# Reading an antibody interface on a DUF4326 domain-containing protein

A glutamate sits in a short loop between two helices of the target, a DUF4326 domain-containing protein, with an aspartate on either side. This acidic loop and the nearby helices form the site for an antibody Fv.

Target sequence: MKPDITVVNKHHKAVGEYIGRGSPLGNPIPINNEIGDTRTVVIAKYKVWLDQKIADEDPVVCNELNRLAHIVMQDKPLRLVCYCKPQACHGDVIRAVLLKALKDLK

Starting Fv: VH: QVQLQQPGAELVKPGASVKLSCKASGYDFTRFNMHWVKQRPGRGLEWIGRIRPANGNTKYNEKFKSKATLTVDKPSSTAYMQLSSLTSEDSAVYYCARSISRIMPAFAYWGQGTTLTVSS VL: QAVVTQESALTTSPGETVTLTCRSSTGLGAYYYIPNWVQEKPDHLFTGLIGGRGLRFPGVPARFSGSLIGDKAALTITGAQTEDEAIYFCALLHNHQWVFGGGTKLTVL

This is the structural model for those sequences.
Amino acid sequence: MKPDITVVNKHHKAVGEYIGRGSPLGNPIPINNEIGDTRTVVIAKYKVWLDQKIADEDPVVCNELNRLAHIVMQDKPLRLVCYCKPQACHGDVIRAVLLKALKDLK
Amino acid sequence: QVQLQQPGAELVKPGASVKLSCKASGYDFTRFNMHWVKQRPGRGLEWIGRIRPANGNTKYNEKFKSKATLTVDKPSSTAYMQLSSLTSEDSAVYYCARSISRIMPAFAYWGQGTTLTVSS
Amino acid sequence: QAVVTQESALTTSPGETVTLTCRSSTGLGAYYYIPNWVQEKPDHLFTGLIGGRGLRFPGVPARFSGSLIGDKAALTITGAQTEDEAIYFCALLHNHQWVFGGGTKLTVL
Repeated sequence: MKPDITVVNKHHKAVGEYIGRGSPLGNPIPINNEIGDTRTVVIAKYKVWLDQKIADEDPVVCNELNRLAHIVMQDKPLRLVCYCKPQACHGDVIRAVLLKALKDLK
Repeated sequence: QVQLQQPGAELVKPGASVKLSCKASGYDFTRFNMHWVKQRPGRGLEWIGRIRPANGNTKYNEKFKSKATLTVDKPSSTAYMQLSSLTSEDSAVYYCARSISRIMPAFAYWGQGTTLTVSS
Repeated sequence: QAVVTQESALTTSPGETVTLTCRSSTGLGAYYYIPNWVQEKPDHLFTGLIGGRGLRFPGVPARFSGSLIGDKAALTITGAQTEDEAIYFCALLHNHQWVFGGGTKLTVL
């Protein structure tokens, strides 16, 4: 069975695991409109930040990623709730990390 | 299947150095951290450090920073731990252990351990 | 420096439920939601059992489960079997340093 992980917008009455500001996987990188940061640039910076936290085995980040992975391992759908879909967001980075990690367990 | 092979025993003299090996098979060696653990009777288990094989990045227990050096040889899928300036306090069983995934710091798969005896 | 404390020994019988605990001297915060449980059987045979928030590793029997009980990490064996007689270590990650508990010797009579 393929893992069921989707990123959904909170404004659509989505039920799932919140990944926005204030959560352990919330994007800590602000958009700096004065220098023209695009959504793509901010998401790329988030990926670097997340990859570094994983590489450092940061307990807060790794604990939350493990919690989310556990939901999928129970064959339950995982909904990553943010405010930005259908636009690209940091949730897409989290989804990719989780899918790759689940392959490691096969 | 994941396997971590270690020599069963090493005998060395005080003051020397030794390089303990851990040969990995059954998986992509570069995708997972490798940990090293020391076991002495009555002293339990002590985490020595870990190495990320993809780039050689290491993290050490402060207690072992001046004693242990972790390296890898990617072509042979082998992790190494060098112990320097050996004393009787270094006589122990040393294990390598692999994490379960990149996102889960864990001690999932273990080698058989190498019994290091430091004797004059 | 954190100290991780486990029961030194526990005795149970086949079919019984037994719970081993693991406590940090600095307490459990969000960081201690990734405790590891490892089994040592005779002749230094180590096997990882559980990590994260109770993830059983591949091949670990379903009778093993991990949880939190108050400020402690817990390993529960539901329906203990004679082959579960072993030493059980927990490991906690504190400030990027792994600390092992002293181990619990489980006897199954």

Binder residues carry H: for the heavy chain or L: for the light chain, numbered sequentially along each. Target residues, such as that glutamate, E57, have no prefix. Each variant is compared with the parent sequence, the best design so far. All structures and binding effects here are predicted by a model, and none is an experimental finding.

## 1. H:R31W/H:R102H

What happens when H:R31W/H:R102H replaces two arginines near the target's K100?

Result: The variant ranks about the same, and the parent sequence stays. H:W31 rests against K100, and H:H102 against V97, K100 and A101. Two close approaches of like charge disappear, but so does the salt bridge from H:R31 to D104, so the effects may cancel.

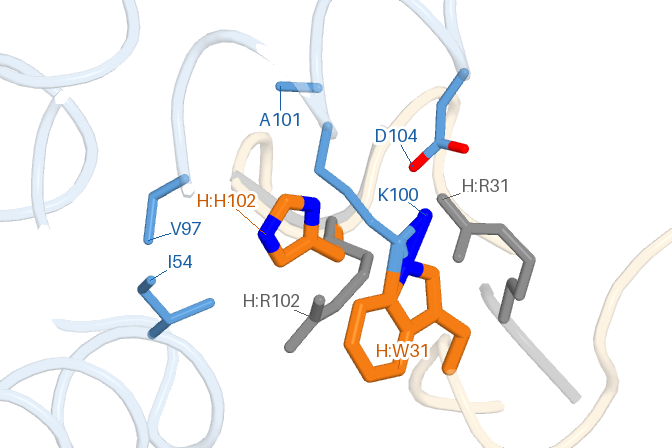
H:R31W/H:R102H near K100 and D104, with old side chains gray, new ones orange and target residues blue. These views use one predicted model apiece and draw its polar contacts as dashes; the text goes by what most predictions agree on, which may be fewer bonds.

## 2. L:L55F

Does an aromatic ring in CDR-L2, through L:L55F, make a difference?

Result: Predicted binding is essentially unchanged. Leucine touches M73, while phenylalanine also reaches H70 and L105. The wider contact brings no evident advantage, and this variant is set aside.

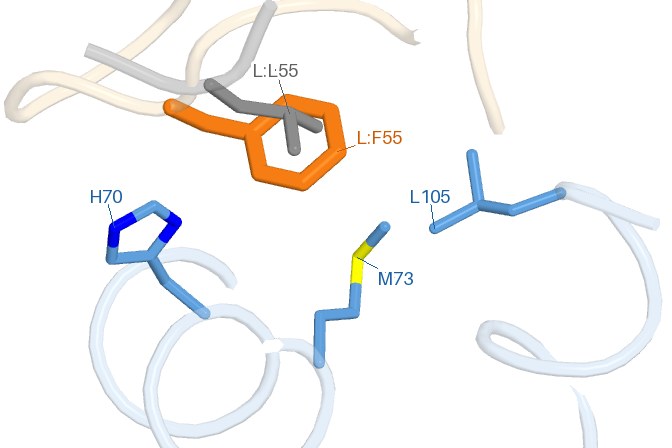
L:L55F beside H70, M73 and L105.

## 3. L:R53Y

L:R53 lies against the target's R67, so what does L:R53Y do?

Result: The ranking hardly moves, and the arginine stays. Tyrosine removes a positive charge and spreads over N66, R67 and H70, yet this surface seems to accept either side chain.

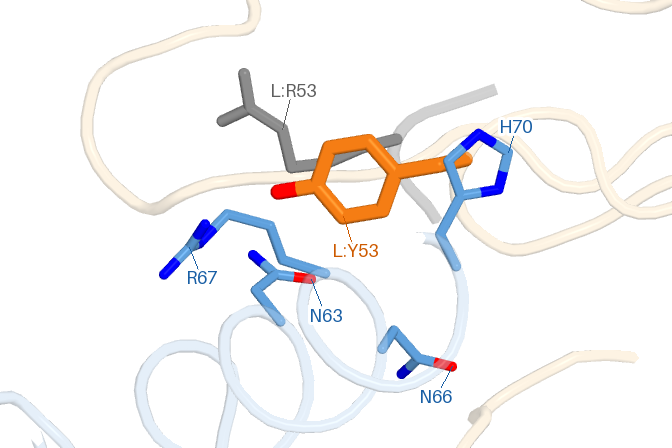
L:R53Y with N63, N66, R67 and H70.

## 4. L:H96N

How does L:H96N, in CDR-L3, fare beside the acidic loop?

Result: It is computed to be neutral and is not adopted. Histidine leans on D56 and hydrogen-bonds to its backbone, whereas asparagine only grazes D56 and E57. That bond apparently contributes little.

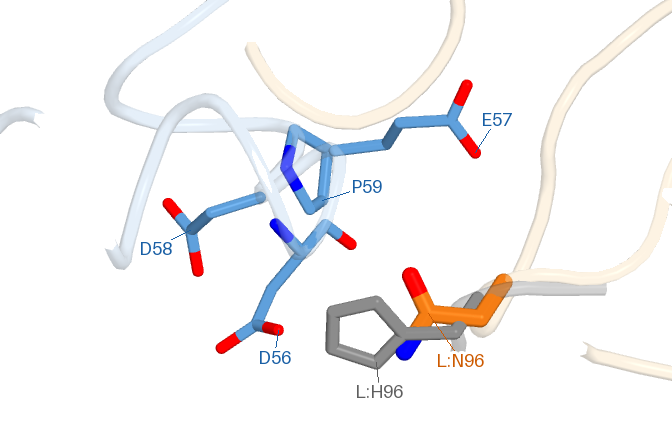
L:H96N next to D56, E57, D58 and P59.

## 5. L:Y33H

What comes of a smaller, more polar ring in CDR-L1, with L:Y33H?

Result: The variant is expected to bind about as well as the parent sequence, which stands. Both rings merely brush N63, and a new backbone hydrogen bond between L:Y31 and N63 brings no clear benefit.

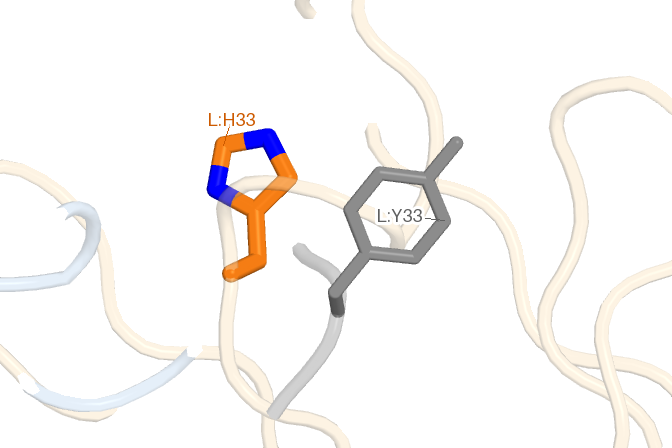
L:Y33H, with the old binder laid onto the new pose and no target residue near enough to draw.

## 6. L:H96S

What if L:H96S shortens the CDR-L3 histidine to a serine?

Result: The modelled interface holds steady, and the substitution is left behind. Serine scarcely reaches D56, and L:Y33 replaces H:P105 against C62. As with asparagine, the position looks tolerant of smaller polar residues.

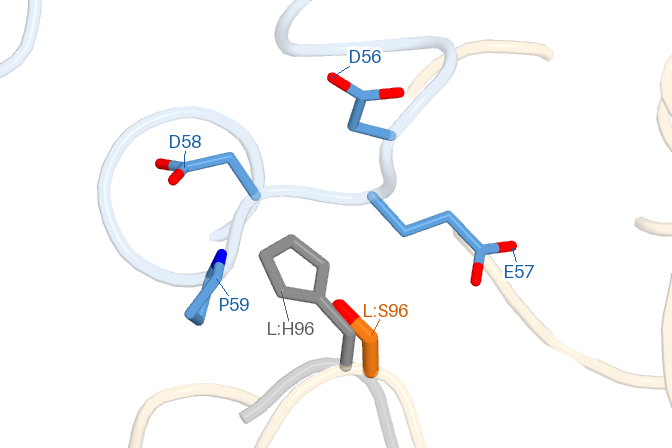
L:H96S next to D56, E57, D58 and P59.

## 7. H:S101T

Can the single methyl group that H:S101T adds to CDR-H3 matter?

Result: The variant is predicted to bind better and becomes the parent sequence. Serine hardly meets A101, D104 and L105, but threonine sits against all three, and H:R102 gains contact with I54. The methyl probably fills a small gap along the helix.

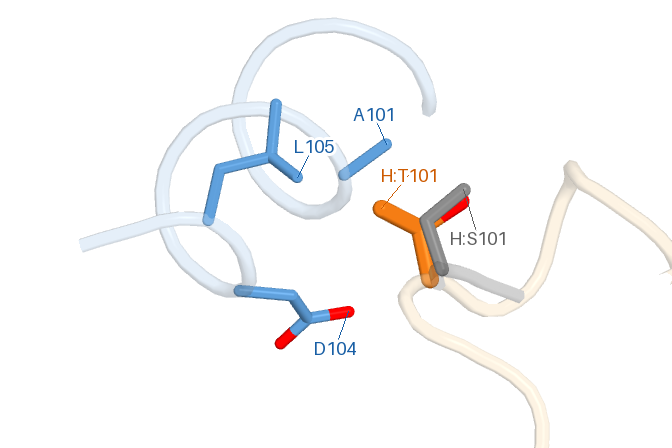
H:S101T with A101, D104 and L105.

## 8. L:H94R

Does the target respond to a positive charge added to CDR-L3 by L:H94R?

Result: The variant ranks level with the parent sequence and is dropped. Neither residue keeps a consistent contact with the target, which probably explains the indifference.

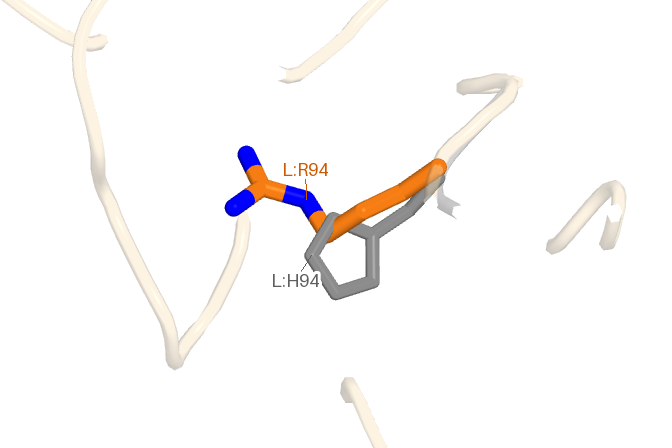
L:H94R, with no target residue near enough to draw.

## 9. H:R102Y/L:L55F

What follows when H:R102Y/L:L55F puts an aromatic ring on each chain?

Result: The modelled interface improves, and both substitutions are carried forward. In the parent sequence, H:R102 touches I54 and forms a salt bridge with D51. Tyrosine gives up the bridge, lies against I54, K100 and A101, and makes a backbone hydrogen bond to D104. L:F55 covers M73 as well as L105, which leucine already touches here.

L:L55F alone is neutral in variant 2, hinting at a role for tyrosine. That is a different parent sequence, however, so the gain belongs to the pair.

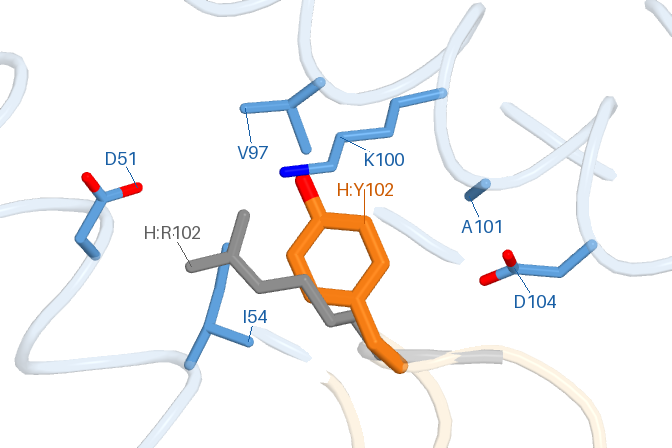
H:R102Y among D51, I54, K100, A101 and D104.

## 10. H:Y102N

How does a short amide compare with that tyrosine, in H:Y102N?

Result: This variant is expected to be a weaker binder, so tyrosine stays. Asparagine only skims I54, A101 and D104. The backbone hydrogen bond to D104 goes, as does the contact of H:T101 with D104, and new CDR-L1 contacts apparently fail to compensate.

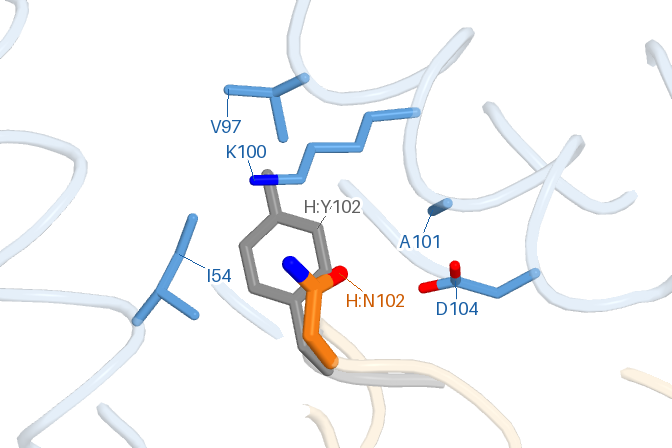
H:Y102N with I54, K100, A101 and D104.

## 11. H:F32Y

What does one extra hydroxyl in CDR-H1 do, through H:F32Y?

Result: The substitution is computed to be unfavorable and is discarded. Either ring rests on D104, but D104 now loses its contact with H:T101 and its backbone hydrogen bond with H:Y102. The hydroxyl may disturb how CDR-H3 meets this aspartate.

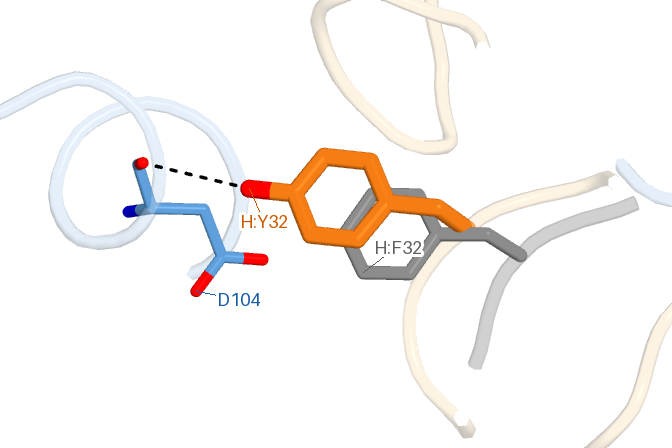
H:F32Y beside D104.

## 12. H:T101R/H:P105D

How does CDR-H3 respond to two opposite charges, with H:T101R/H:P105D?

Result: The variant ranks far lower and is rejected. In the parent sequence, H:T101 meets A101, D104 and L105, and H:P105 meets E57 and C62. The variant cannot be placed reliably, so its contacts are unknown. Arginine may crowd the helix and aspartate may repel E57, but their effects cannot be separated.

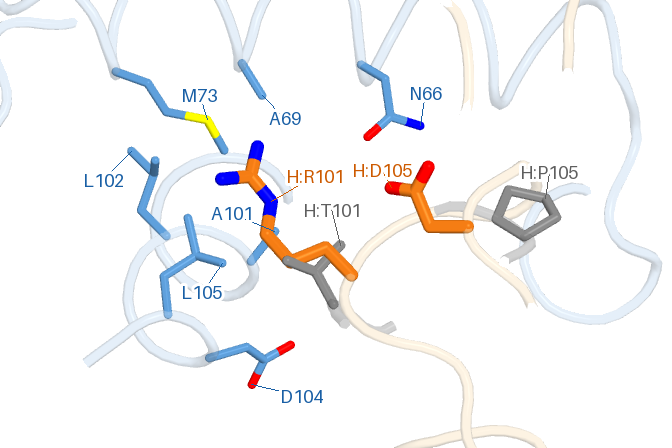
H:T101R/H:P105D laid onto the earlier design's pose, with N66, M73, A101, D104 and L105.

## 13. H:R50H

Facing the acidic loop, what does H:R50H change?

Result: A stronger binder is expected, and this becomes the parent sequence. Arginine makes only glancing contact with A55 and D56, while histidine settles against D56 and E57. Elsewhere in CDR-H2, H:R52 gains a hydrogen bond to the I54 backbone, and H:N57 gains bonds to Q52 and D56. The compact ring may let CDR-H2 sit closer, with fit outweighing charge.

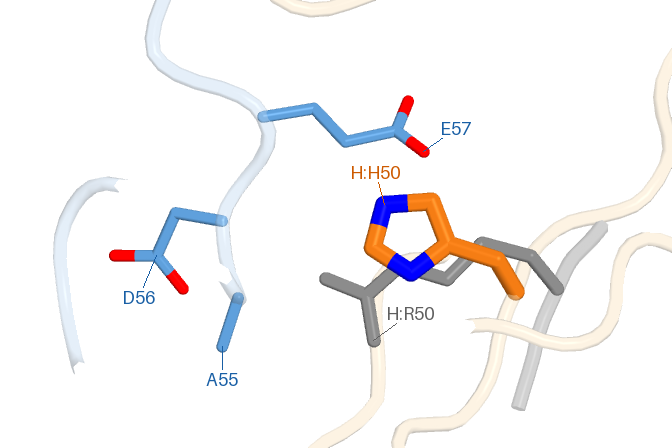
H:R50H with A55, D56 and E57.

## 14. H:I100R

What happens when H:I100R swaps a branched hydrocarbon for a long, charged side chain?

Result: Binding is predicted to be far worse, and isoleucine stays. It lies against L105, whereas the arginine variant has no dependable modelled position on the target. Burying a charge beside leucine is a plausible cause.

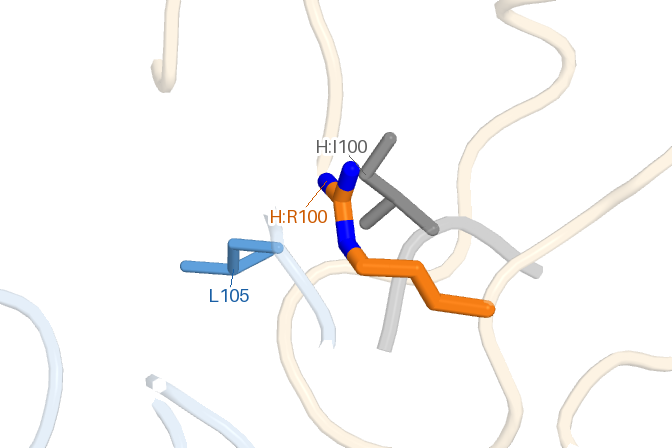
H:I100R beside L105.

## 15. H:I100L/H:M104N

And what of H:I100L/H:M104N, which pairs an isomer with an amide?

Result: The modelled interface deteriorates, and neither substitution is kept. H:L100 still touches L105, and H:N104 keeps methionine's contact with N66 while adding a hydrogen bond. Despite further gains at V97 and N63, H:H50 loses D56, H:N57 loses Q52 and H:P105 loses C62. Either substitution could be shifting the binder.

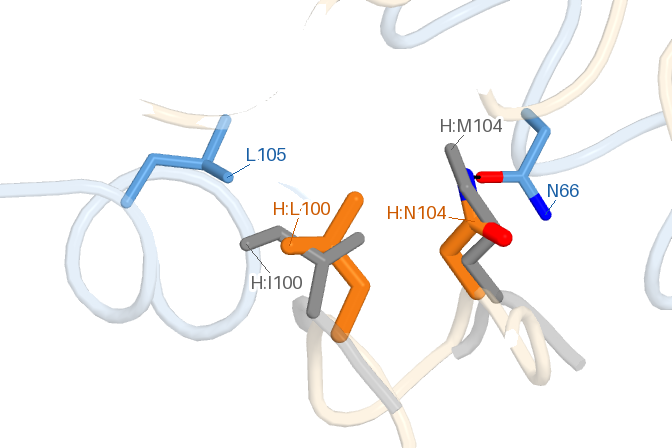
H:I100L/H:M104N with N66 and L105.

## 16. L:L93E

How does a carboxylate in CDR-L3 fare, with L:L93E?

Result: The variant is predicted to bind worse, so leucine remains. Both residues touch P59, but H:H50 parts from D56, and the hydrogen bonds from H:N57 to Q52 and from L:R53 to N63 disappear. Repulsion from the acidic loop may be responsible.

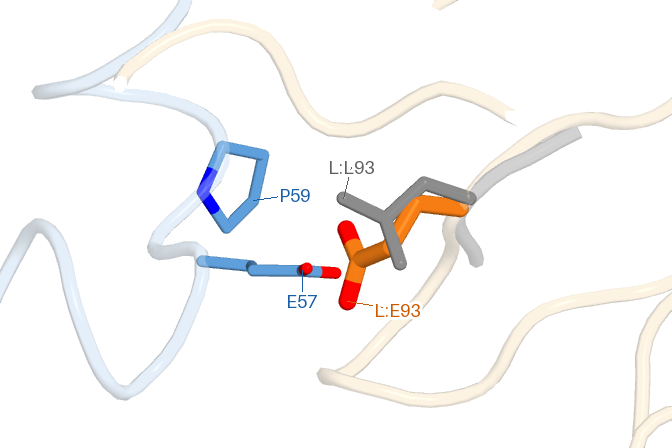
L:L93E near E57 and P59.

## 17. H:T101E

What does H:T101E do opposite the target's last helix?

Result: It is computed to be strongly unfavorable, and threonine is retained. Its snug contact with A101, D104 and L105 gives way to a complex too uncertain to interpret. Glutamate is probably too long for the space and may repel D104.

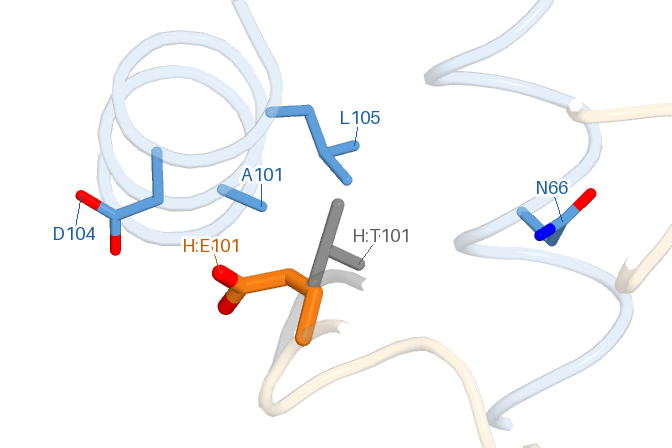
H:T101E with N66, A101, D104 and L105.

## 18. H:Y102S

What if H:Y102S removes the ring but keeps a hydroxyl?

Result: The variant ranks about the same, leaving the parent sequence in place. Serine loses the packing against I54, K100 and A101, but keeps the backbone hydrogen bond to D104 and adds another through its side chain. Since asparagine makes neither bond and ranks lower, engaging D104 may matter more than having a ring.

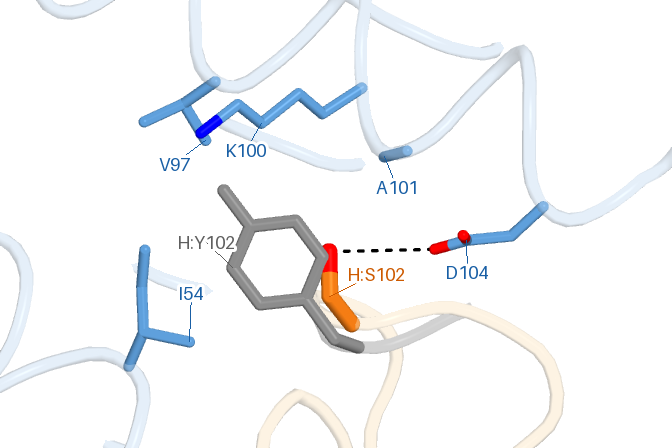
H:Y102S with I54, K100, A101 and D104.

## What the target wants from a binder

The best design carries H:R50H/H:S101T/H:R102Y/L:L55F. It ranks far higher than the start, and its interface is modelled with confidence.

Final Fv: VH: QVQLQQPGAELVKPGASVKLSCKASGYDFTRFNMHWVKQRPGRGLEWIGHIRPANGNTKYNEKFKSKATLTVDKPSSTAYMQLSSLTSEDSAVYYCARSITYIMPAFAYWGQGTTLTVSS VL: QAVVTQESALTTSPGETVTLTCRSSTGLGAYYYIPNWVQEKPDHLFTGLIGGRGFRFPGVPARFSGSLIGDKAALTITGAQTEDEAIYFCALLHNHQWVFGGGTKLTVL

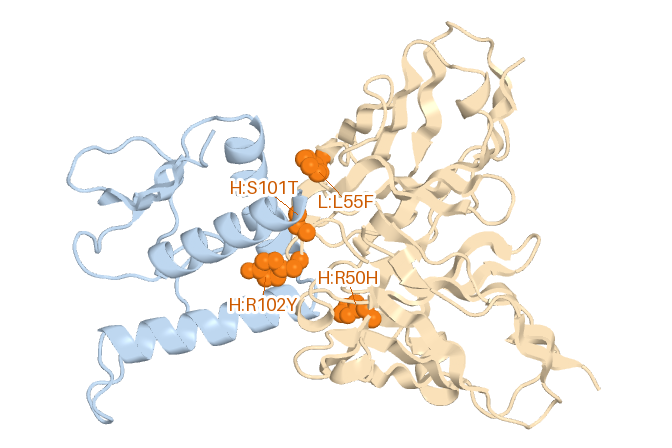
The whole final complex, with the target pale blue, the binder pale orange and side chains that differ from the start as orange spheres.

Against the helices, the predictions favor an uncharged, closely fitting CDR-H3: hydrophobic H:I100 on L105, and small, branched H:T101 against A101, D104 and L105. Position H:102 is suited by tyrosine or serine, both of which hold the backbone hydrogen bond to D104. H:I103 spans I54, L65, N66 and A101, though no variant tests it.

At the acidic loop, they favor a compact histidine at H:50 among hydrogen-bond donors, with H:N33, H:H35 and L:W98 all bonding to E57. Light-chain positions L:33, L:53, L:55, L:94 and L:96 appear more permissive.

The predictions argue against arginine at H:100, glutamate at H:101 or L:93, and tyrosine at H:32. Overall, they favor a close fit that preserves the contacts around D104 and the acidic loop over simply adding contacts elsewhere.